The target is a TerB family tellurite resistance protein from Verrucomicrobiaceae.

Target sequence: MTQQSRQAIIQLLFLALYRDNHVSLAEDRVFNDALESLDWESASSRESFIFTSFDIAREAAIDPEKAEALFHQLTSTINEQGGSTEAFTWLSKVLSVDGLTSSEERFLNRIQSALFPESSDIN

Starting antibody Fv, with each chain numbered sequentially: VH: QVQLQESGPGLVKPSQTLSLTCSFSGFSLDSYLTAVGWIRQPSGKGLEWLAHIGKKNLKFYNPSLKSRLTISKDTSKNQVSLKITSVTAADTAVYFCAHEDFRKKSIDYWGQGTLVTVSS VL: DIQMTQSTSSLSASVGDRVTITCRASQSVGYLLNWYQQKPGKAVKLLIYYAKRLESGVPSRFSGSGSGTDYTLTISSLQQEDFATYFCQQSYILPYTFGQGTKLEIK

The two are predicted to dock like this:
């Protein structure tokens, strides 16, 4: 998994965040564990990247075209540079903290299809 | 149950260093989603945001005072400290510490404030 | 720095009135506009975040509106406990900055 893929996983977690408003400190802990789970190999600190990532995801959340473009950019990066299993595992944990809604389930299905494309099998 | 409480010297002489401590409970500063910030209010005036500190090395100082400010934390004690060097009468204010929630981009829980008077 | 302006420093109204407090930013703040209530002897209270979202526990008579550079806090039916000073604050760019405040006085 590359540093670019780690940053893409963090950004994908923030896309999930803006579908679910901040609700509790316990949910913050699961989200924090996800953010901490990744190795960090950049001159820019993890905490600084995370702080600035809120703006990118929020701008995408209010513009469907930007949200679509960002989603494809992030999932393509993870697919090409590694971390699909790690990304899906953490997204599943974060989204299911308070039980999985229909909207969250559809989002997870979309992520799963993008991170594990069956049509990309060599066979 | 988020609570914050400021403590400070009350009175400071000009040119000295003003030291403030924020004690908090109900949250952890060991989070990528939050910070503790300092805001001040001179008597009869508006609010001025001074600095915040978050997880690891995340901190920012208001450029208008940056060379005079030092913010630090003690995570084991749930405390944040602010120092202001070379104080003048212009630094007389009520000082608040507060919880910042990065998801809301807002300052959602404030302490009661502590008055610091700089007297010549 | 982004300069926040509340053009009205003091406003008088009666219980039951609809009250509007305005805030202007020196540049667009992308809906990253918060409203706070300050009463003497009490902690400052967040009322509205993201320009329009009501903070948990805040009465529904409070609402926010606006976009770009121009934002508004509205109290639909003023109550006795709403006597306070109200501040807007942008969180678009550090350092965060506040309006000068609008003191709401009950006639």
């Amino acid at each position: 998994m590359t540093q670019q893929s780690r940053q893409a996983i963090i950004q994908l977690l923030f896309l999930a965040l803006y579908r679910d408003n901040h609700v509790s400190l316990a949910e913050d802990r699961v989200f924090n564990d996800a953010l901490e789970s990744l190795d960090w190999e950049s001159a820019s600190s993890r905490e600084s990247f995370i702080f600035t990532s809120f703006d990118i995801a929020r701008e995408a959340a209010i513009d469907p075209e930007k949200a679509e473009a960002l989603f494809h950019q992030l999932t393509s990066t993870i697919n090409e540079q590694g971390g699909s299993t790690e990304a899906f595992t953490w997204l599943s944990k974060v989204l299911s903290v308070d039980g999985l809604t229909s909207s969250e389930e559809r989002f997870l299905n979309r992520i799963q299809s993008a991170l594990f494309p069956e049509s990309s099998d060599i066979n | 149950q988020v609570q914050l409480q400021e403590s400070g010297p009350g009175l400071v002489k000009p040119s000295q260093t003003l030291s403030l401590t924020c004690s908090f409970s109900g949250f952890s500063l060991d989070s990528y989603l939050t910070a503790v910030g300092w805001i001040r209010q001179p008597s009869g005036k508006g609010l001025e945001w001074l600095a915040h500190i978050g997880k690891k090395n995340l901190k920012f100082y208001n450029p208008s005072l940056k060379s005079r400010l030092t913010i630090s934390k003690d995570t084991s004690k749930n405390q944040v400290s602010l120092k202001i060097t070379s104080v003048t009468a212009a630094d007389t204010a009520v000082y608040f510490c507060a919880h910042e929630d990065f998801r809301k981009k807002s300052i959602d829980y404030w302490g009661q404030g502590t008055l610091v008077t700089v007297s010549s | 720095d982004i300069q926040m302006t509340q053009s009205t420093s003091s406003l008088s109204a009666s219980v039951g009135d609809r009250v509007t407090i305005t805030c202007r930013a020196s540049q667009s703040v992308g809906y990253l506009l918060n409203w706070y209530q300050q009463k003497p002897g009490k902690a400052v209270k967040l009322l509205i975040y993201y320009a329009k979202r009501l903070e948990s526990g805040v009465p529904s008579r409070f609402s926010g509106s606006g976009s770009g550079t121009d934002y508004t806090l509205t109290i639909s039916s003023l109550q006795q406990e709403d006597f306070a000073t109200y501040f807007c604050q942008q969180s678009y760019i550090l350092p965060y900055t506040f309006g000068q405040g609008t003191k709401l006085e009950i006639k």

All structures and binding changes described here are computational predictions, not experimental observations.

## Step 1

Heavy-chain K56G/F102L with light-chain R53Q/Y92N leaves predicted affinity about the same. Leucine at heavy-chain 102 rests against target F51 and F54, as phenylalanine did. The salt bridge from heavy-chain K56 to target E36 and the hydrogen bond from light-chain R53 to target N21 disappear, but so does a close approach of that lysine to the positive target R46. These effects may offset one another. The starting design remains the reference.

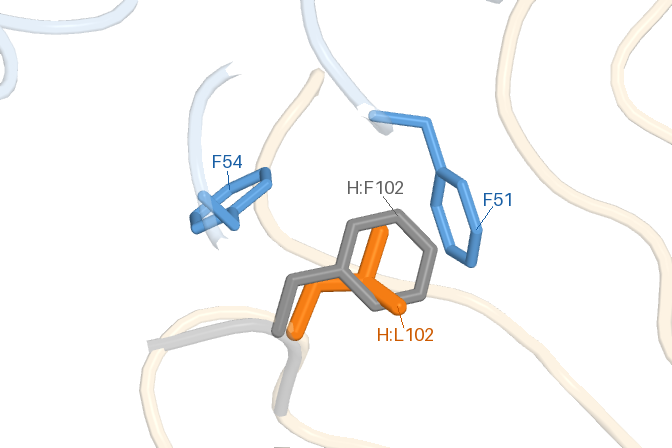
Heavy-chain F102L beside target F51 and F54, with the old side chain gray, the new one orange and target residues blue. Each close-up shows one of several predicted models, with close polar atoms joined by dashes; some don't hold up in repeat predictions, and the text doesn't count them.

## Step 2

Heavy-chain D101H/K104S/K105E with light-chain L94M is strongly disfavored by the calculation, and no reliable pose emerges. In the reference, heavy-chain K105 pairs with target D55, and light-chain L94 contacts target F51. Glutamate at 105 could turn that attraction into repulsion, although its effect is not isolated.

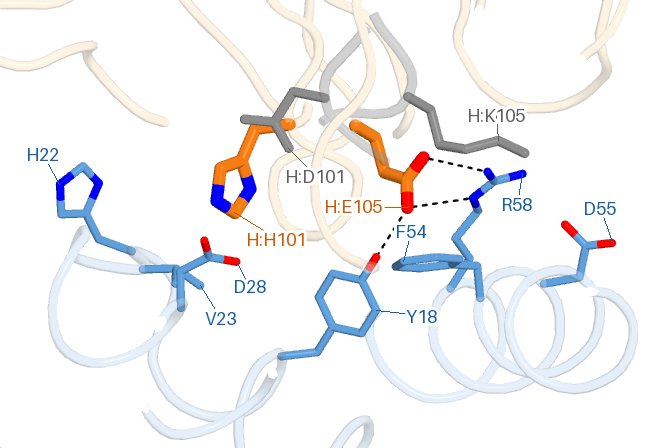
Heavy-chain K105E and D101H, with target residues including D28, F54, D55 and R58.

## Step 3

With heavy-chain Y32F, predicted affinity probably decreases. The ring still lies against target L35, E36, R46, E47 and I50, and the backbone still bonds to target N32. Removing the hydroxyl, however, eliminates hydrogen bonds to target E36 and R46, suggesting that this partly charged site suits a ring with a polar tip.

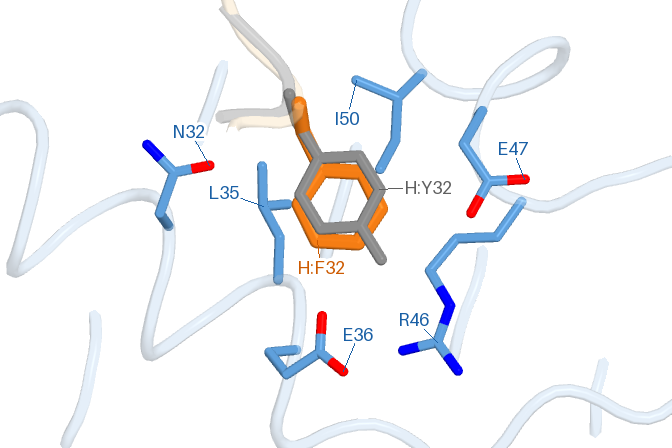
Heavy-chain Y32F among target N32, L35, E36, R46, E47 and I50.

## Step 4

Heavy-chain F102Y gives a much better predicted binder and becomes the reference. The tyrosine preserves packing with target F51 and F54 and adds a backbone hydrogen bond to target R58.

Elsewhere, heavy-chain Y32 gains a hydrogen bond to target E47, heavy-chain K105 meets target R58, and light-chain Y31 meets target E59. Some contacts are lost, including the salt bridge between heavy-chain K55 and target E36. The benefit may therefore reflect a resettling of the interface more than any bond made by the new hydroxyl.

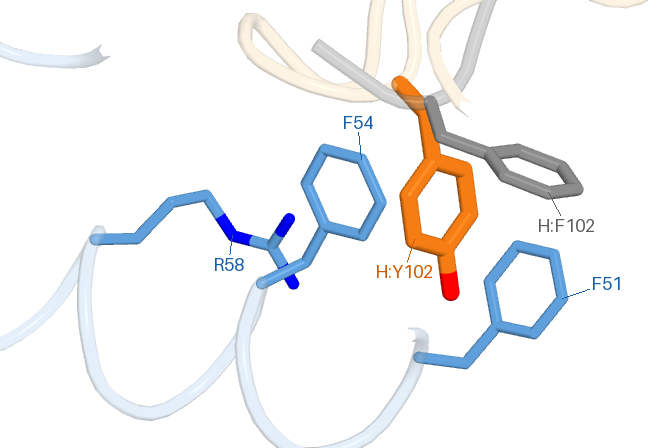
Heavy-chain F102Y with target F51, F54 and R58.

## Step 5

Predicted affinity increases with heavy-chain L58K/R103M/S106A and light-chain R53Q, and all four join F102Y in the reference. Like the arginine it replaces, heavy-chain M103 contacts target L17, Y18 and V23 and makes a backbone hydrogen bond to Y18. It gives up bonds to the backbone of target D20 and N21, while its own backbone gains one to target R58. Methionine plausibly suits this largely nonpolar patch.

Heavy-chain K58 only grazes target F51, where leucine had packed, and heavy-chain K56 gains a salt bridge to target E47. The other two mutated residues make little or no contact. No single mutation can be credited.

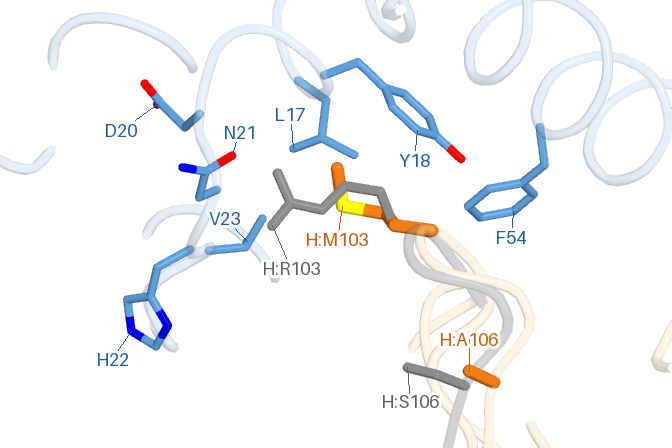
Heavy-chain R103M and S106A, with target residues including L17, Y18, D20, N21 and V23.

## Step 6

Heavy-chain Y102L makes little difference to predicted affinity, and the reference keeps tyrosine. Leucine loses contact with target F51 but retains the packing against target F54 and the backbone bond to target R58. In this background, neither the aromatic ring nor its hydroxyl appears essential.

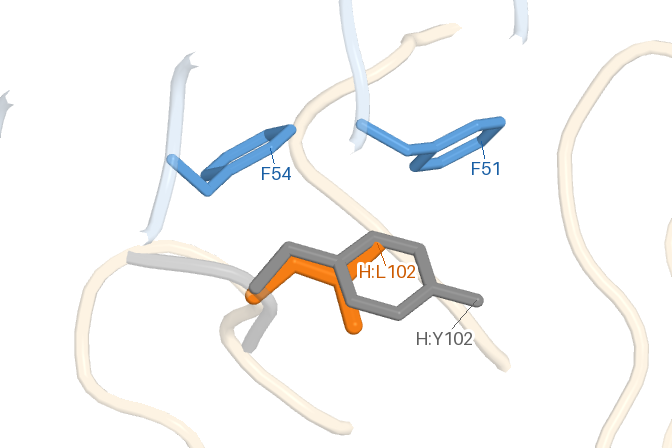
Heavy-chain Y102L beside target F51 and F54.

## Step 7

Heavy-chain K58V yields a poorer predicted binder. Valine settles against target F51, which lysine hardly reached, while heavy-chain Y32 loses its own contact with that residue. The added hydrophobic contact may not compensate for the one lost.

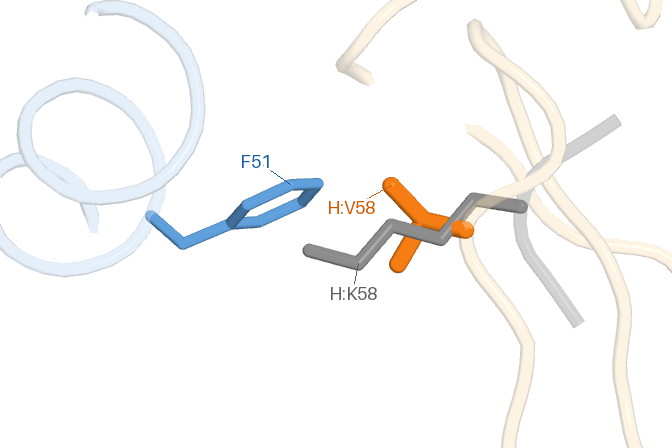
Heavy-chain K58V beside target F51.

## Step 8

Predicted affinity decreases sharply with heavy-chain F27I/S31D/K56E/K104E. Heavy-chain position 31 loses its hydrogen bonds to target D28 and N32, and position 56 loses its salt bridges to target E36 and E47. The antibody adopts a different pose, in which heavy-chain E104 pairs with target R19 and R110. Placing carboxylates opposite an acidic surface plausibly destabilizes the original arrangement.

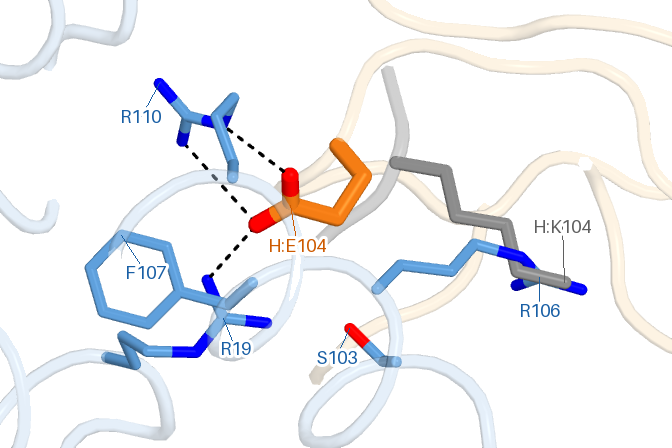
Heavy-chain K104E near target R19, R106, F107 and R110, with the old binder superimposed on the new pose.

## Step 9

The calculation disfavors heavy-chain T34V/I107F with light-chain I93E/Y96F. None of the original residues engages the target consistently, and among the replacements only heavy-chain V34 brushes it, at D28. Nevertheless, heavy-chain Y32 loses contact with target F51, and heavy-chain K56 loses its salt bridge to target E36. An indirect effect on loop positioning is possible.

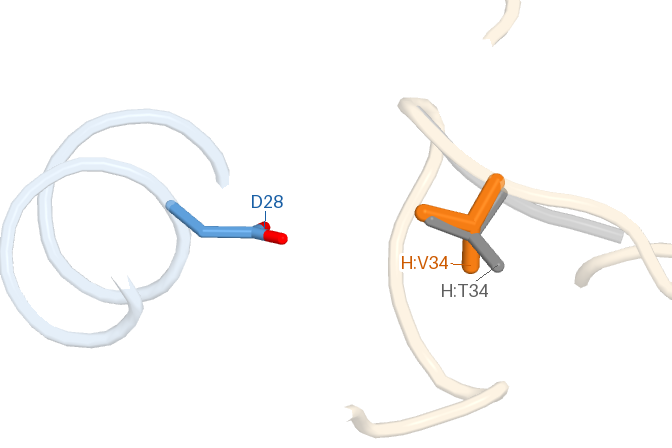
Heavy-chain T34V near target D28.

## Step 10

The heavy-chain D30Y variant is a poorer predicted binder. Aspartate and tyrosine both make only marginal contact with target N32, so the contacts do not explain the decrease.

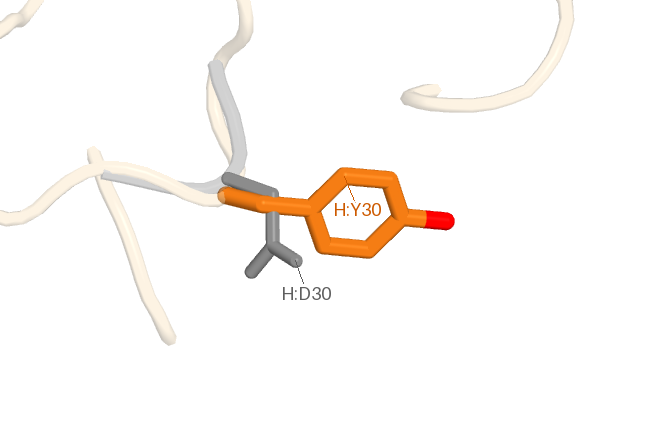
Heavy-chain D30Y, with no target residue close enough to draw.

## Step 11

Predicted affinity is essentially unchanged by heavy-chain D30N, which is not carried forward. Asparagine keeps the same glancing contact with target N32. The negative charge thus seems dispensable, and the penalty for tyrosine may relate to its size or shape.

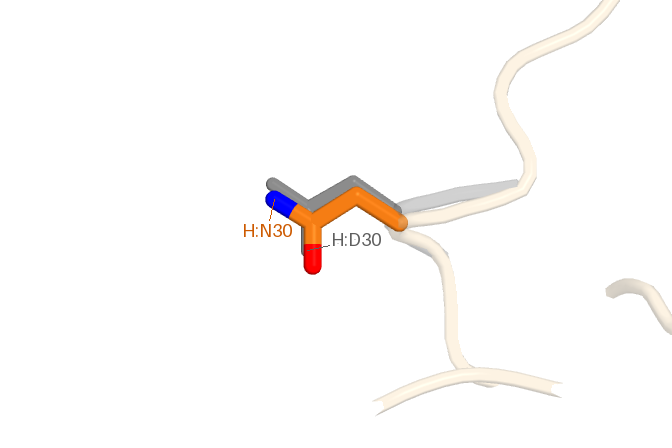
Heavy-chain D30N, with no target residue near enough to show.

## Step 12

Heavy-chain Y32H/Y102M/M103V/K105D is a far poorer predicted binder and cannot be placed reliably on the target. The mutations alter both the tyrosine that bonds to target E36 and E47 and the CDR-H3 residues that cover target L17, Y18, F54 and R58. Disturbing both regions may leave too little to anchor the antibody.

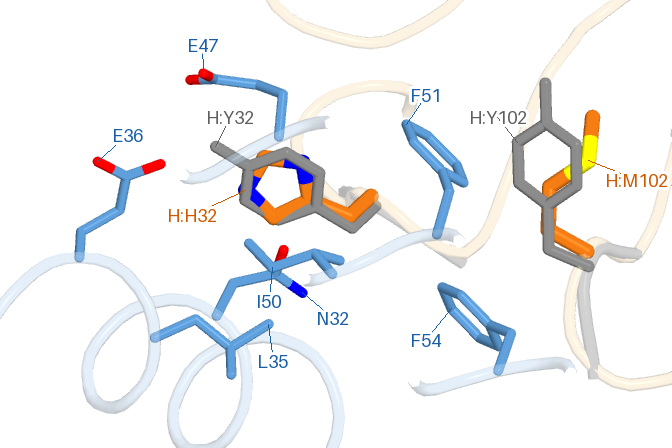
Heavy-chain Y32H and Y102M, superimposed on the reference pose, with target residues including E36, E47, F51 and F54.

## Step 13

Combining heavy-chain S31R/Y32W/Y102P with light-chain Y50G greatly decreases predicted affinity and leaves the pose uncertain. Larger residues at heavy-chain 31 and 32 may crowd the helix around target N32, and proline could distort the backbone that bonds to target R58. Glycine also removes the light-chain ring that lay against target R58 and I62. These contributions cannot be separated.

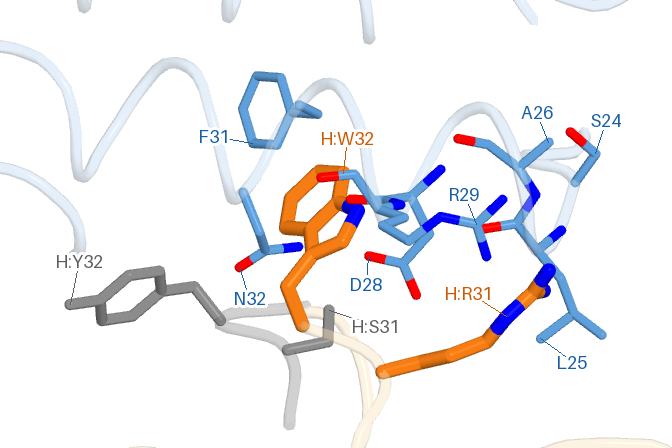
Heavy-chain Y32W and S31R, superimposed on the reference pose, with target residues including D28, F31 and N32.

## Step 14

Heavy-chain Y32K alone is strongly disfavored by the calculation, which finds no dependable pose. Lysine might seem a good partner for target E36 and E47, but tyrosine already hydrogen-bonds to both while packing against target L35, I50 and F51. A flexible, charged side chain apparently cannot replace that broad ring surface.

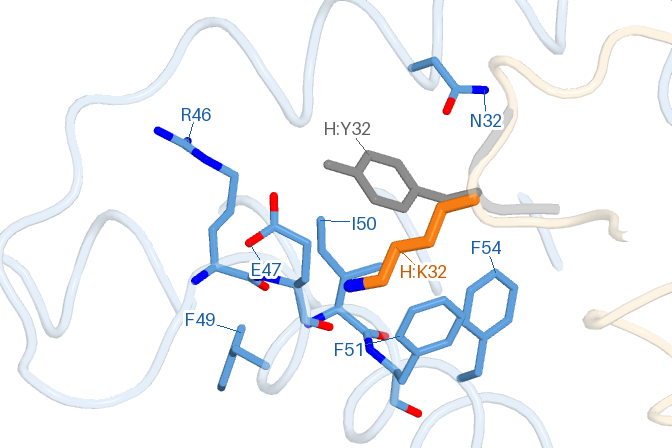
Heavy-chain Y32K, superimposed on the reference pose, with target residues including N32, E47, I50 and F51.

## Step 15

The calculation is about neutral toward heavy-chain Y102W, so tyrosine stays. Tryptophan maintains the contacts with target F51 and F54 and the backbone bond to target R58. Together with leucine, it suggests that this position accommodates hydrophobic side chains of quite different sizes.

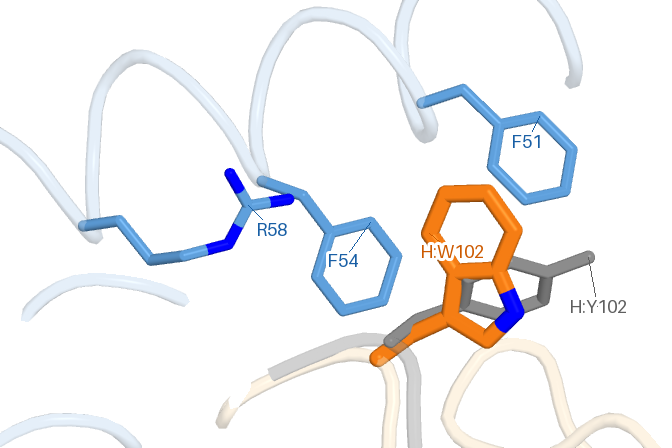
Heavy-chain Y102W with target F51, F54 and R58.

## Step 16

Heavy-chain M103Q causes a large decrease in predicted affinity. Glutamine still contacts target L17 and Y18 and adds hydrogen bonds to the backbone of target L17 and D20, but it loses the packing with target V23 and the backbone bond to target R58. Light-chain Y50 also loses contact with target I62, while heavy-chain K55 regains its salt bridge to target E36. The new polar bonds apparently do not replace what is lost, including the V23 contact that both methionine and arginine supplied.

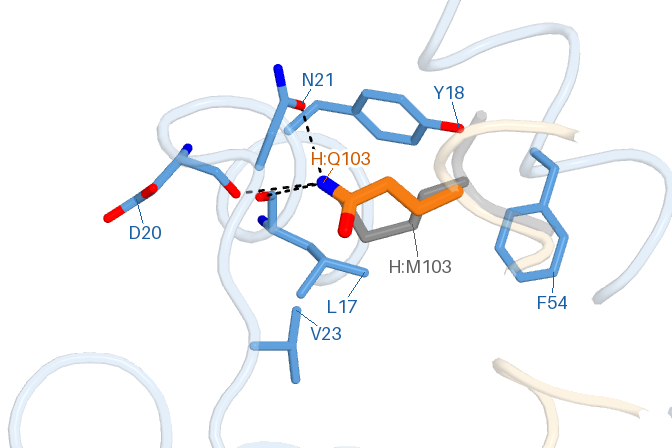
Heavy-chain M103Q among target L17, Y18, D20, N21, V23 and F54.

## Step 17

Heavy-chain S31Y/Y32F/Y102K with light-chain Y50L produces a much poorer predicted binder, without a trustworthy pose. The mutations replace the serine that bonds to target D28 and N32, remove the hydroxyl serving target E36 and E47, and put a charge where tyrosine met target F51 and F54. The light-chain ring beside target R58 and I62 also goes. Any of these could contribute.

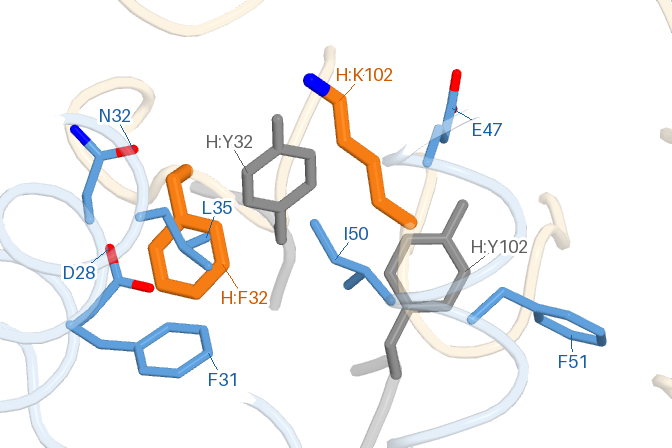
Heavy-chain Y32F and Y102K, with target residues including N32, L35, E47, I50 and F51.

## Final design and target preferences

The best design is the reference established in step 5, carrying heavy-chain L58K/F102Y/R103M/S106A and light-chain R53Q. It is a far better predicted binder than the starting antibody, and its interface is modelled with confidence.

Final sequence: VH: QVQLQESGPGLVKPSQTLSLTCSFSGFSLDSYLTAVGWIRQPSGKGLEWLAHIGKKNKKFYNPSLKSRLTISKDTSKNQVSLKITSVTAADTAVYFCAHEDYMKKAIDYWGQGTLVTVSS VL: DIQMTQSTSSLSASVGDRVTITCRASQSVGYLLNWYQQKPGKAVKLLIYYAKQLESGVPSRFSGSGSGTDYTLTISSLQQEDFATYFCQQSYILPYTFGQGTKLEIK

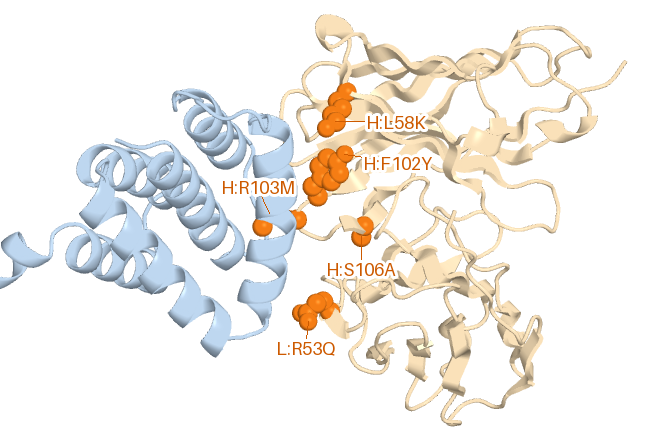
The whole final complex, with the target pale blue, the binder pale orange and side chains that differ from the start shown as orange spheres.

The predictions favor a binder that covers the target's hydrophobic patches and offers hydrogen-bond donors or positive charge to the adjoining acidic residues. Tyrosine at heavy-chain 32 does both, lying against target L35, I50 and F51 while bonding to E36 and E47. Heavy-chain S31 and K56 supply further partners for the target's carboxylates.

In CDR-H3, the calculation favors methionine over glutamine at heavy-chain 103, against target L17, Y18 and V23. At heavy-chain 102, beside target F54, it prefers tyrosine to the original phenylalanine, although leucine and tryptophan serve about as well as tyrosine in the final background. The backbone at both positions bonds to target R58, which heavy-chain K105 and light-chain L32 and Y50 also contact.

On the heavy chain, the predictions argue against lysine and probably phenylalanine at 32, glutamine at 103, valine at 58 and tyrosine at 30. They also disfavor the tested combinations that set acidic residues opposite the target's carboxylates or replace heavy-chain Y32 and Y102 together with other contact residues.